Engineer: Which surface does this nanobody cover on ketosteroid isomerase from Algimonas?

Analyst: A patch of beta strands and the neighbouring helices and loops, mixing aromatic side chains and methionines with glutamates. The structures are predictions, and every outcome is computed from their interfaces rather than measured.

Engineer: The target sequence is MGDARFESYLVKTGTAIANHCRAGTEREGINTLYHADCFSVEAHDGPNGRESKGIDAMNGKHDWWESAFEEHKVVTKGPFFHAPNMFTLTFDMDVTERESGQRMQMSEVGLYTVDTDGKVIREQFFYAPTEA

The starting nanobody, numbered sequentially rather than by an antibody scheme, is QVQLVESGGGLVQAGGSLRLSCAASGFFYSRFIYHWYRQAPGKEREWVAAIFNPEDTKHYADSVKGRFTISRDNAKNTVYLQMNSLKPEDTAVYYCNVKLPSPGGGGGGYWGQGTQVTVSA

Predicted complex (target, then binder):
Amino acid sequence: MGDARFESYLVKTGTAIANHCRAGTEREGINTLYHADCFSVEAHDGPNGRESKGIDAMNGKHDWWESAFEEHKVVTKGPFFHAPNMFTLTFDMDVTERESGQRMQMSEVGLYTVDTDGKVIREQFFYAPTEA
Amino acid sequence: QVQLVESGGGLVQAGGSLRLSCAASGFFYSRFIYHWYRQAPGKEREWVAAIFNPEDTKHYADSVKGRFTISRDNAKNTVYLQMNSLKPEDTAVYYCNVKLPSPGGGGGGYWGQGTQVTVSA
Repeated sequence: MGDARFESYLVKTGTAIANHCRAGTEREGINTLYHADCFSVEAHDGPNGRESKGIDAMNGKHDWWESAFEEHKVVTKGPFFHAPNMFTLTFDMDVTERESGQRMQMSEVGLYTVDTDGKVIREQFFYAPTEA
Repeated sequence: QVQLVESGGGLVQAGGSLRLSCAASGFFYSRFIYHWYRQAPGKEREWVAAIFNPEDTKHYADSVKGRFTISRDNAKNTVYLQMNSLKPEDTAVYYCNVKLPSPGGGGGGYWGQGTQVTVSA
């Protein structure tokens, strides 16, 4: 269990989301633990801006990712809890882009906001620099 | 906002050369993949070449190896495709694409509007 200074809905949801990431069952986490009006904020502008809204948009991002990249290894650390209602995860990934065969290593931080019903209402991503 | 603008297309005789440019704006990240694709009328879009930032690792489809060279200028966020020894089968609209590899927050990539290359016999 996490630090007693944090609300049980936060600790429960943060732990469940982290476990889904470790198990490769992120879609199950999205479909069961996200608020219907959730939104995602990207580290950079994408084709449709930085924000995506709703469960269908979250699943669409995963559809794209799976079609474009092969994951060889993902290491998830956390959850790291932040008052009053947030947690972070870190991801270290080893992937190949399917089209080119380019293999790459990358790191990402996800910041998640949880409502009192235990639903993720916001996620925001930050990319770790990879420059030498 | 991310924008990709291709240029440098045109009409050229077989055996000739063209250099395509893809100017990208709105990028400030250190790790991404540029691609060139092409699509001839009535055919599926075909991958041509890729360059990985920051290592400058380059990849080519078999049909263009030895004739095409991909390169980039990071200071200008511009990617180039030098096309030599052009053949009529290289005739297509050429598209620039960039992928930002992020599963939890990345987009599906971004596409330019394309530039026409026509190679006459």

What comes of swapping Phe28Ile in CDR1 and Pro101Tyr in CDR3?

Analyst: The modelled interaction gets weaker. Ile28 loses phenylalanine's contact with target His44. Tyr101 meets the same target residues as proline, Phe69, Met104 and Met106, so its bulk finds no new partner. Either swap could be responsible, and the start remains the working design.

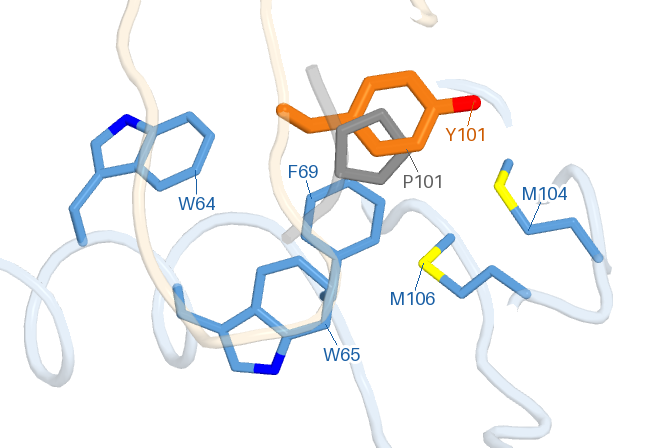
Pro101Tyr by target Phe69, Met104 and Met106, with the old side chain gray, the new one orange and target residues blue. Only one of the repeated predictions is pictured each time, with dashes for its possible hydrogen bonds; the text goes by what most predictions agree on, which may be fewer bonds.

Engineer: How about Thr57Ser in CDR2 with Pro101Val?

Analyst: This step strengthens the modelled interaction, and both swaps carry forward. Val101 keeps proline's partners and adds target Trp65, suggesting that a compact, branched side chain suits this hydrophobic patch. Ser57 only grazes target Gln102, where threonine rested. The pose also shifts, and binder Arg31 gains a salt bridge to target Glu108, so the credit is uncertain.

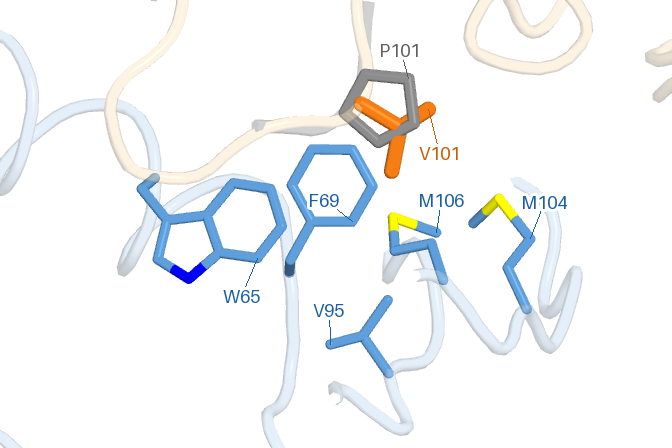
Pro101Val among target Trp65, Phe69, Met104 and Met106.

Engineer: And Gly105Ala with Gly109Asn, in CDR3's glycine run?

Analyst: The modelled interaction holds about level. Ala105's methyl reaches target Phe125, while Asn109 merely brushes target Trp64. Binder Tyr110 loses a hydrogen bond, perhaps offsetting the gain. Neither swap is kept.

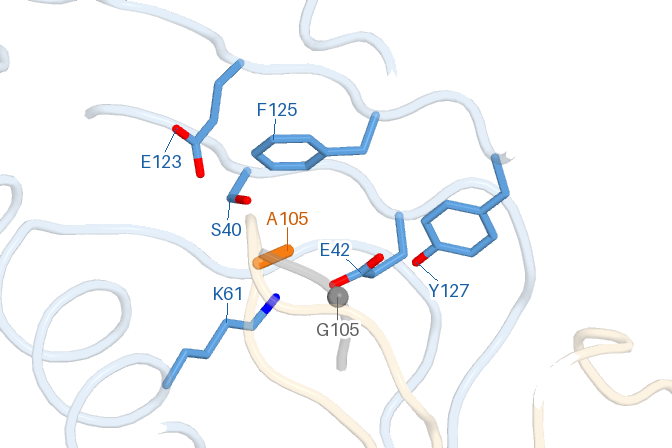
Gly105Ala near target Lys61, Phe125 and Tyr127.

Engineer: What about Gly104Ser and Gly108Asn in the same loop?

Analyst: Little changes in the modelled interaction, so the working design stands. Ser104 touches target Phe125, and its backbone hydrogen-bonds to target Lys61, but these additions bring no net benefit. Asn108 finds no lasting partner.

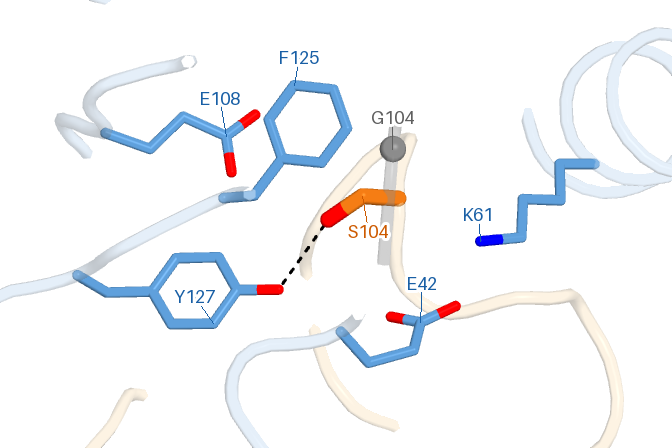
Gly104Ser near target Lys61 and Phe125.

Engineer: Suppose CDR1 takes Arg31Leu, alongside Gly108Leu.

Analyst: The modelled interaction becomes much weaker, and both are dropped. Leu31 still meets target Tyr127 but cannot reproduce arginine's salt bridge to Glu108 or hydrogen bond to the Ser107 backbone. Leu108 leans on target Lys61, and the pose moves. The lost polar contacts are a plausible cause, though not an isolated one.

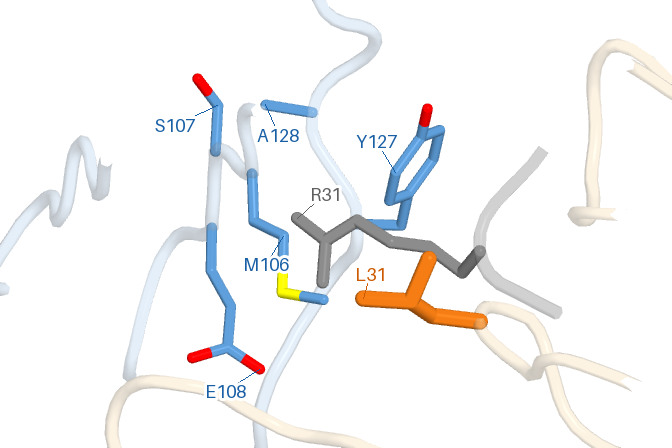
Arg31Leu beside target Ser107, Glu108 and Tyr127.

Engineer: What follows from His35Phe in CDR1 and Gly106Arg in CDR3?

Analyst: A far weaker modelled interaction, with no reliable placement of the binder. His35 hydrogen-bonds to target Glu97, which phenylalanine's ring cannot do, and arginine adds bulk where glycine scarcely meets the target. Both explanations are conjecture, and neither swap stays.

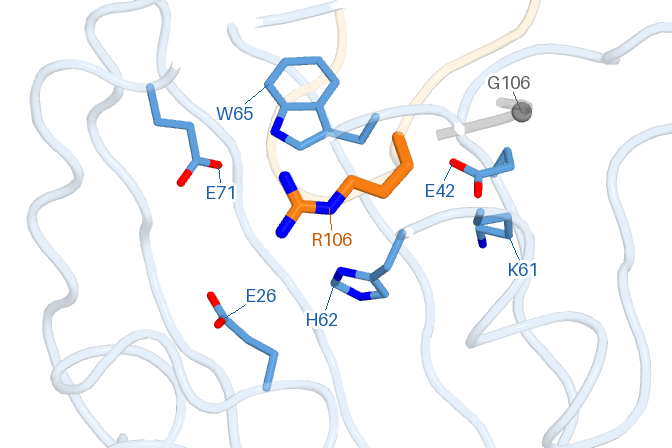
Gly106Arg laid onto the earlier design's pose, near target Glu42, Lys61 and Trp65.

Engineer: Take Tyr29Glu in CDR1 with Pro54Tyr in CDR2.

Analyst: The modelled interaction is essentially unchanged, and neither is adopted. Glu29 gives up tyrosine's contacts with target His44 and Thr130, while Tyr54 only skims Thr130. Those tyrosine contacts appear dispensable.

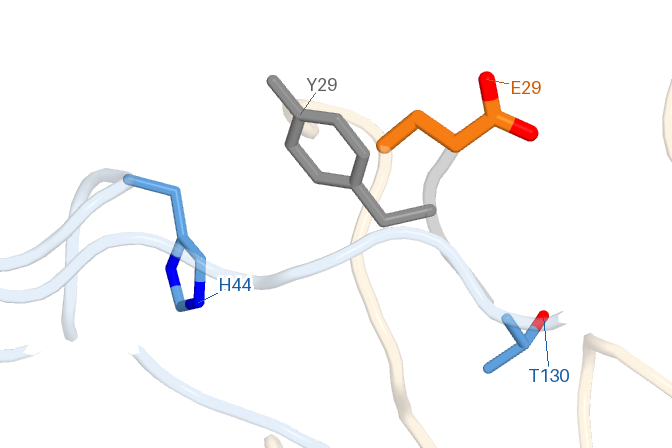
Tyr29Glu near target His44 and Thr130.

Engineer: Where does Phe52Leu in CDR2 lead, paired with Gly108Asn?

Analyst: To a weaker modelled interaction, so both are discarded. Phenylalanine spans target Gln102 and Met104, whereas leucine reaches only Met104. Binder Arg31 also loses its salt bridge. Asn108 was tolerated in an earlier pairing, making the missing ring the likelier cause.

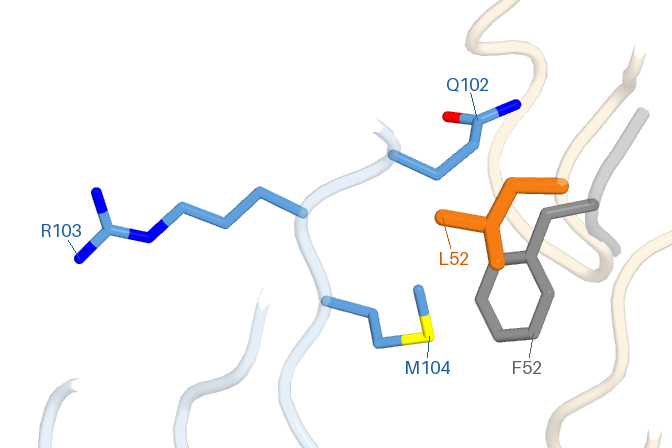
Phe52Leu by target Gln102 and Met104.

Engineer: What do Pro103Arg and Gly109Ser do in CDR3?

Analyst: They make the modelled interaction stronger and join the working design. Proline rests on target Trp65. Arginine keeps that contact, adds Met93 and forms salt bridges with Glu26 and Glu71, while its backbone hydrogen-bonds to Glu108. A long chain with a positive tip suits this hydrophobic, acidic site. Ser109 hardly reaches the target, so arginine probably contributes more.

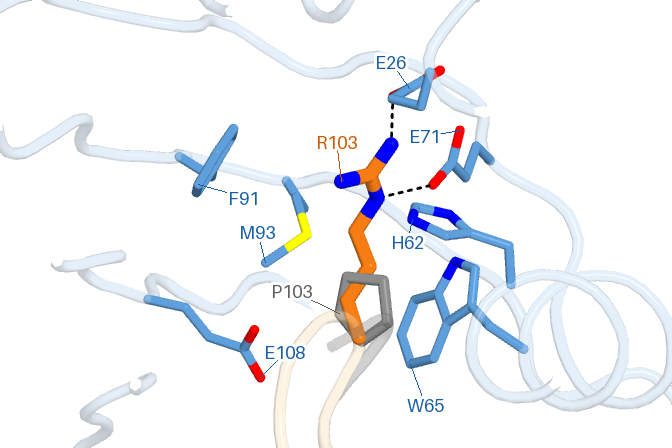
Pro103Arg among target Glu26, Trp65, Glu71 and Met93.

Engineer: And Asn53Tyr in CDR2 with Gly105Val?

Analyst: Here the modelled interaction weakens, and neither is retained. Tyr53 has no stable partner. Val105 gains contact with target Ser40, Ser52, Met58 and Lys61, but binder Val101 loses Trp65 and binder Gly104 loses its hydrogen bond to Lys61. Valine may displace the loop in a way alanine does not.

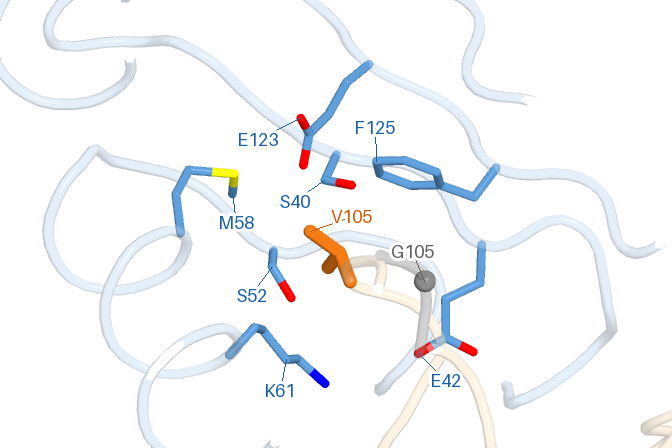
Gly105Val among target Ser40, Ser52, Met58 and Lys61.

Engineer: How does Tyr29Phe fare with Glu55Gly in CDR2?

Analyst: The modelled interaction grows stronger, and both carry forward. Position 29 trades a backbone hydrogen bond with target Thr130 for ring packing against Tyr127. Position 55 has no consistent contact either way. Removing a negative charge might help against an acidic surface, but the contacts don't settle it.

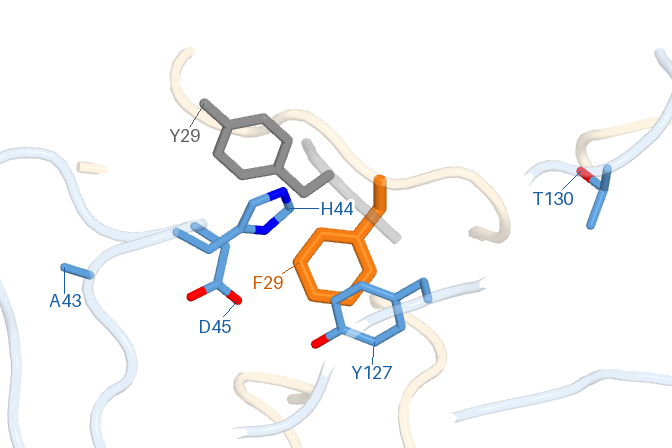
Tyr29Phe near target Tyr127 and Thr130.

Engineer: Consider Leu100Tyr and Gly107Asp, both in CDR3.

Analyst: Together they weaken the modelled interaction and are set aside. Both positions originally just graze target Trp64; now Tyr100 meets target Gly46 and Asp107 meets Pro47. Meanwhile binder Phe29 and Gly106 lose Tyr127, and Val101 loses Trp65. The new loop contacts seem poor compensation for those aromatic partners.

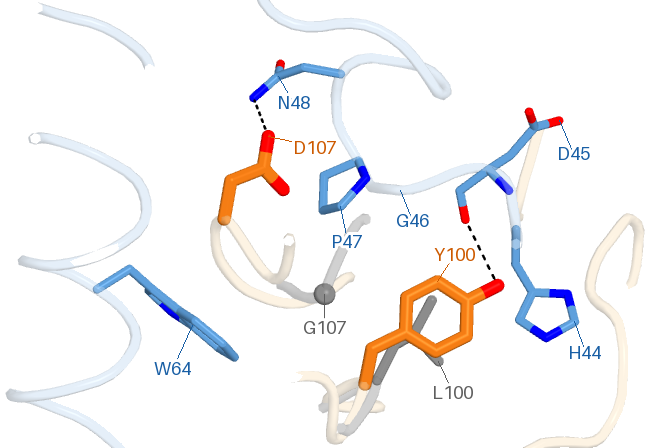
Leu100Tyr and Gly107Asp near target Gly46, Pro47 and Trp64.

Engineer: What of Lys99Ile with Gly107Pro, also in CDR3?

Analyst: No clear change in the modelled interaction, and no change to the working design. Ile99 forfeits lysine's salt bridge to target Glu97 but lies against Trp64 and Phe69, while Pro107 contacts Lys61 and Trp64. Nonpolar packing may make up for the lost charge pair.

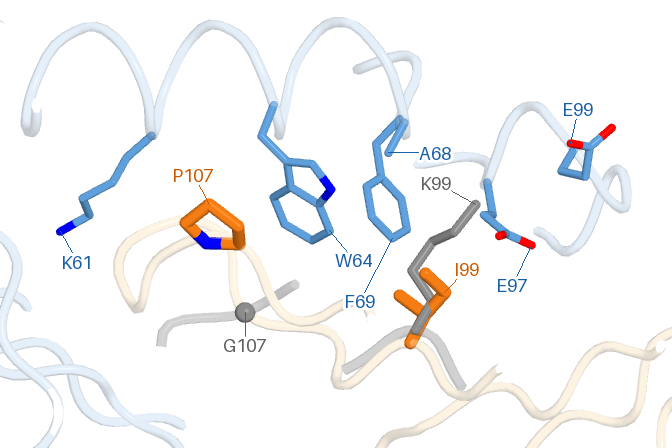
Lys99Ile and Gly107Pro near target Lys61, Trp64, Phe69 and Glu97.

Engineer: And His59Leu in CDR2 with Tyr110Phe in CDR3?

Analyst: The modelled interaction weakens sharply, so neither stays. Leu59 still lies against the target but cannot make histidine's hydrogen bonds to Gln102 and the Ser100 backbone. Phe110 gains contact with target Gly46 and Pro47, where tyrosine had nothing steady. The missing hydrogen bonds are the likelier cause.

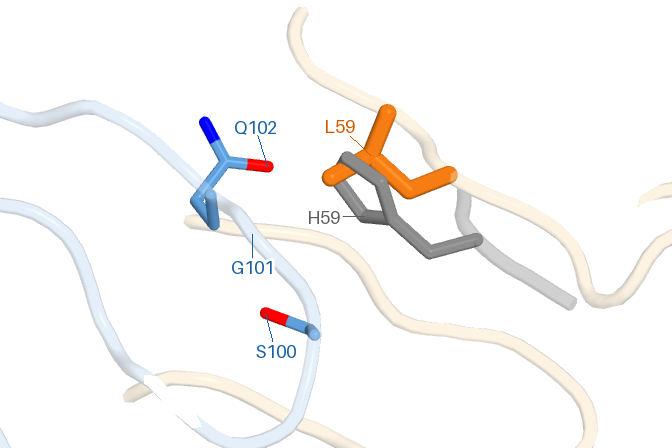
His59Leu beside target Ser100, Gly101 and Gln102.

Engineer: What happens when His35Arg accompanies Gly106Arg?

Analyst: The modelled interaction is much weaker, and both are rejected. Arg35 forms salt bridges with target Glu97 and Glu99, yet the binder's framework residues Tyr37 and Trp47 lose their packing on Glu99. Arg106 exchanges glycine's backbone bond to target Tyr127 for contacts with Glu42, Ser52 and Lys61. Complementary charge may not compensate for disturbed fit. Both His35 variants include Gly106Arg, so the two positions' effects cannot be separated.

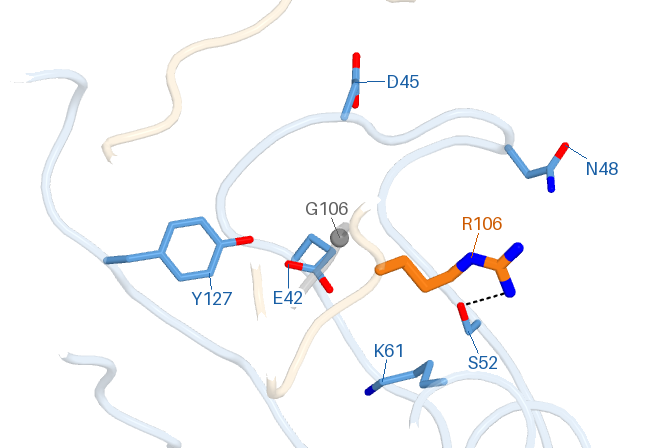
Gly106Arg near target Glu42, Ser52, Lys61 and Tyr127.

Engineer: How about Ser30Gly in CDR1 and Gly105Ser?

Analyst: The modelled interaction stays about the same, and the working design stands. Position 30 is marginal either way. Ser105 hydrogen-bonds to target Tyr127 as binder Gly106 loses its bond there, apparently an even trade.

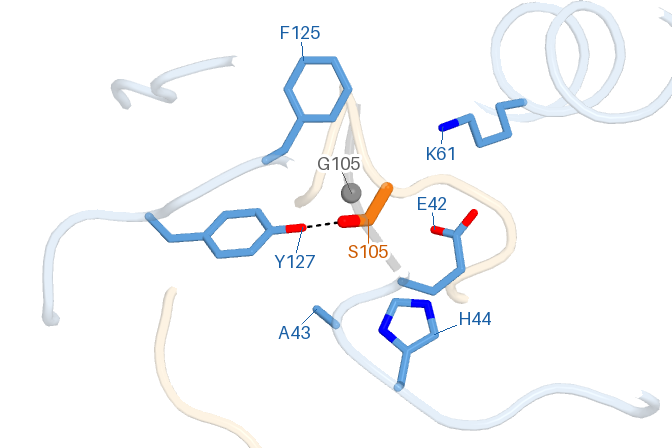
Gly105Ser near target Phe125 and Tyr127.

Engineer: And Ile33Lys in CDR1 with Gly108Arg?

Analyst: A large weakening of the modelled interaction results, leaving no dependable pose, and both are dropped. Ile33 rests against target Glu97, while Gly108 only brushes Trp64. Long, charged replacements may not fit, even on an acidic target, but there are no reliable new contacts to judge by.

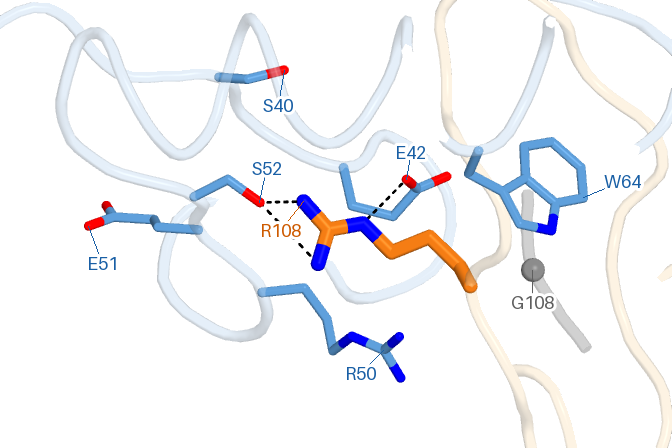
Gly108Arg near target Glu42, Ser52 and Trp64.

Engineer: Which design comes out best overall?

Analyst: The one carrying Tyr29Phe, Glu55Gly, Thr57Ser, Pro101Val, Pro103Arg and Gly109Ser. Its modelled interaction is far stronger than the start's, and its interface is confidently predicted.

Its sequence is QVQLVESGGGLVQAGGSLRLSCAASGFFFSRFIYHWYRQAPGKEREWVAAIFNPGDSKHYADSVKGRFTISRDNAKNTVYLQMNSLKPEDTAVYYCNVKLVSRGGGGGSYWGQGTQVTVSA

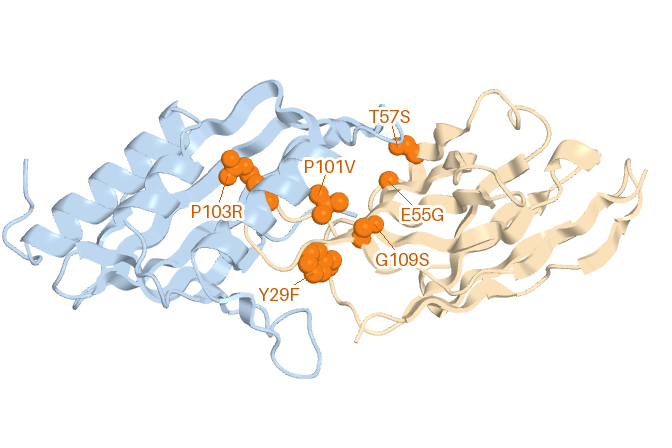
The final complex, with the target pale blue, the binder pale orange and side chains that differ from the start as orange spheres.

Engineer: So what does this target want from a binder?

Analyst: The predictions favor compact, nonpolar Val101 against target Trp65, Phe69, Met104 and Met106, with Arg103 reaching target Glu26 and Glu71. They favor binder rings at 52, over target Gln102 and Met104, and more tentatively at 29, against Tyr127.

The target's stretch from Glu97 to Gln102 appears best served by hydrogen bonds from binder His35, Tyr37 and His59, with packing from Ile33 and Trp47. Arg31 is worth keeping for its polar contacts, while position 99 tolerates lysine or, alongside Pro107, isoleucine.

Because the swaps come in pairs, individual assignments remain inferences. Still, the predictions argue against stripping hydrogen-bonding groups from binder positions 31, 35 and 59, adding bulk at 105 or 106, or introducing positive charge just because the target is acidic.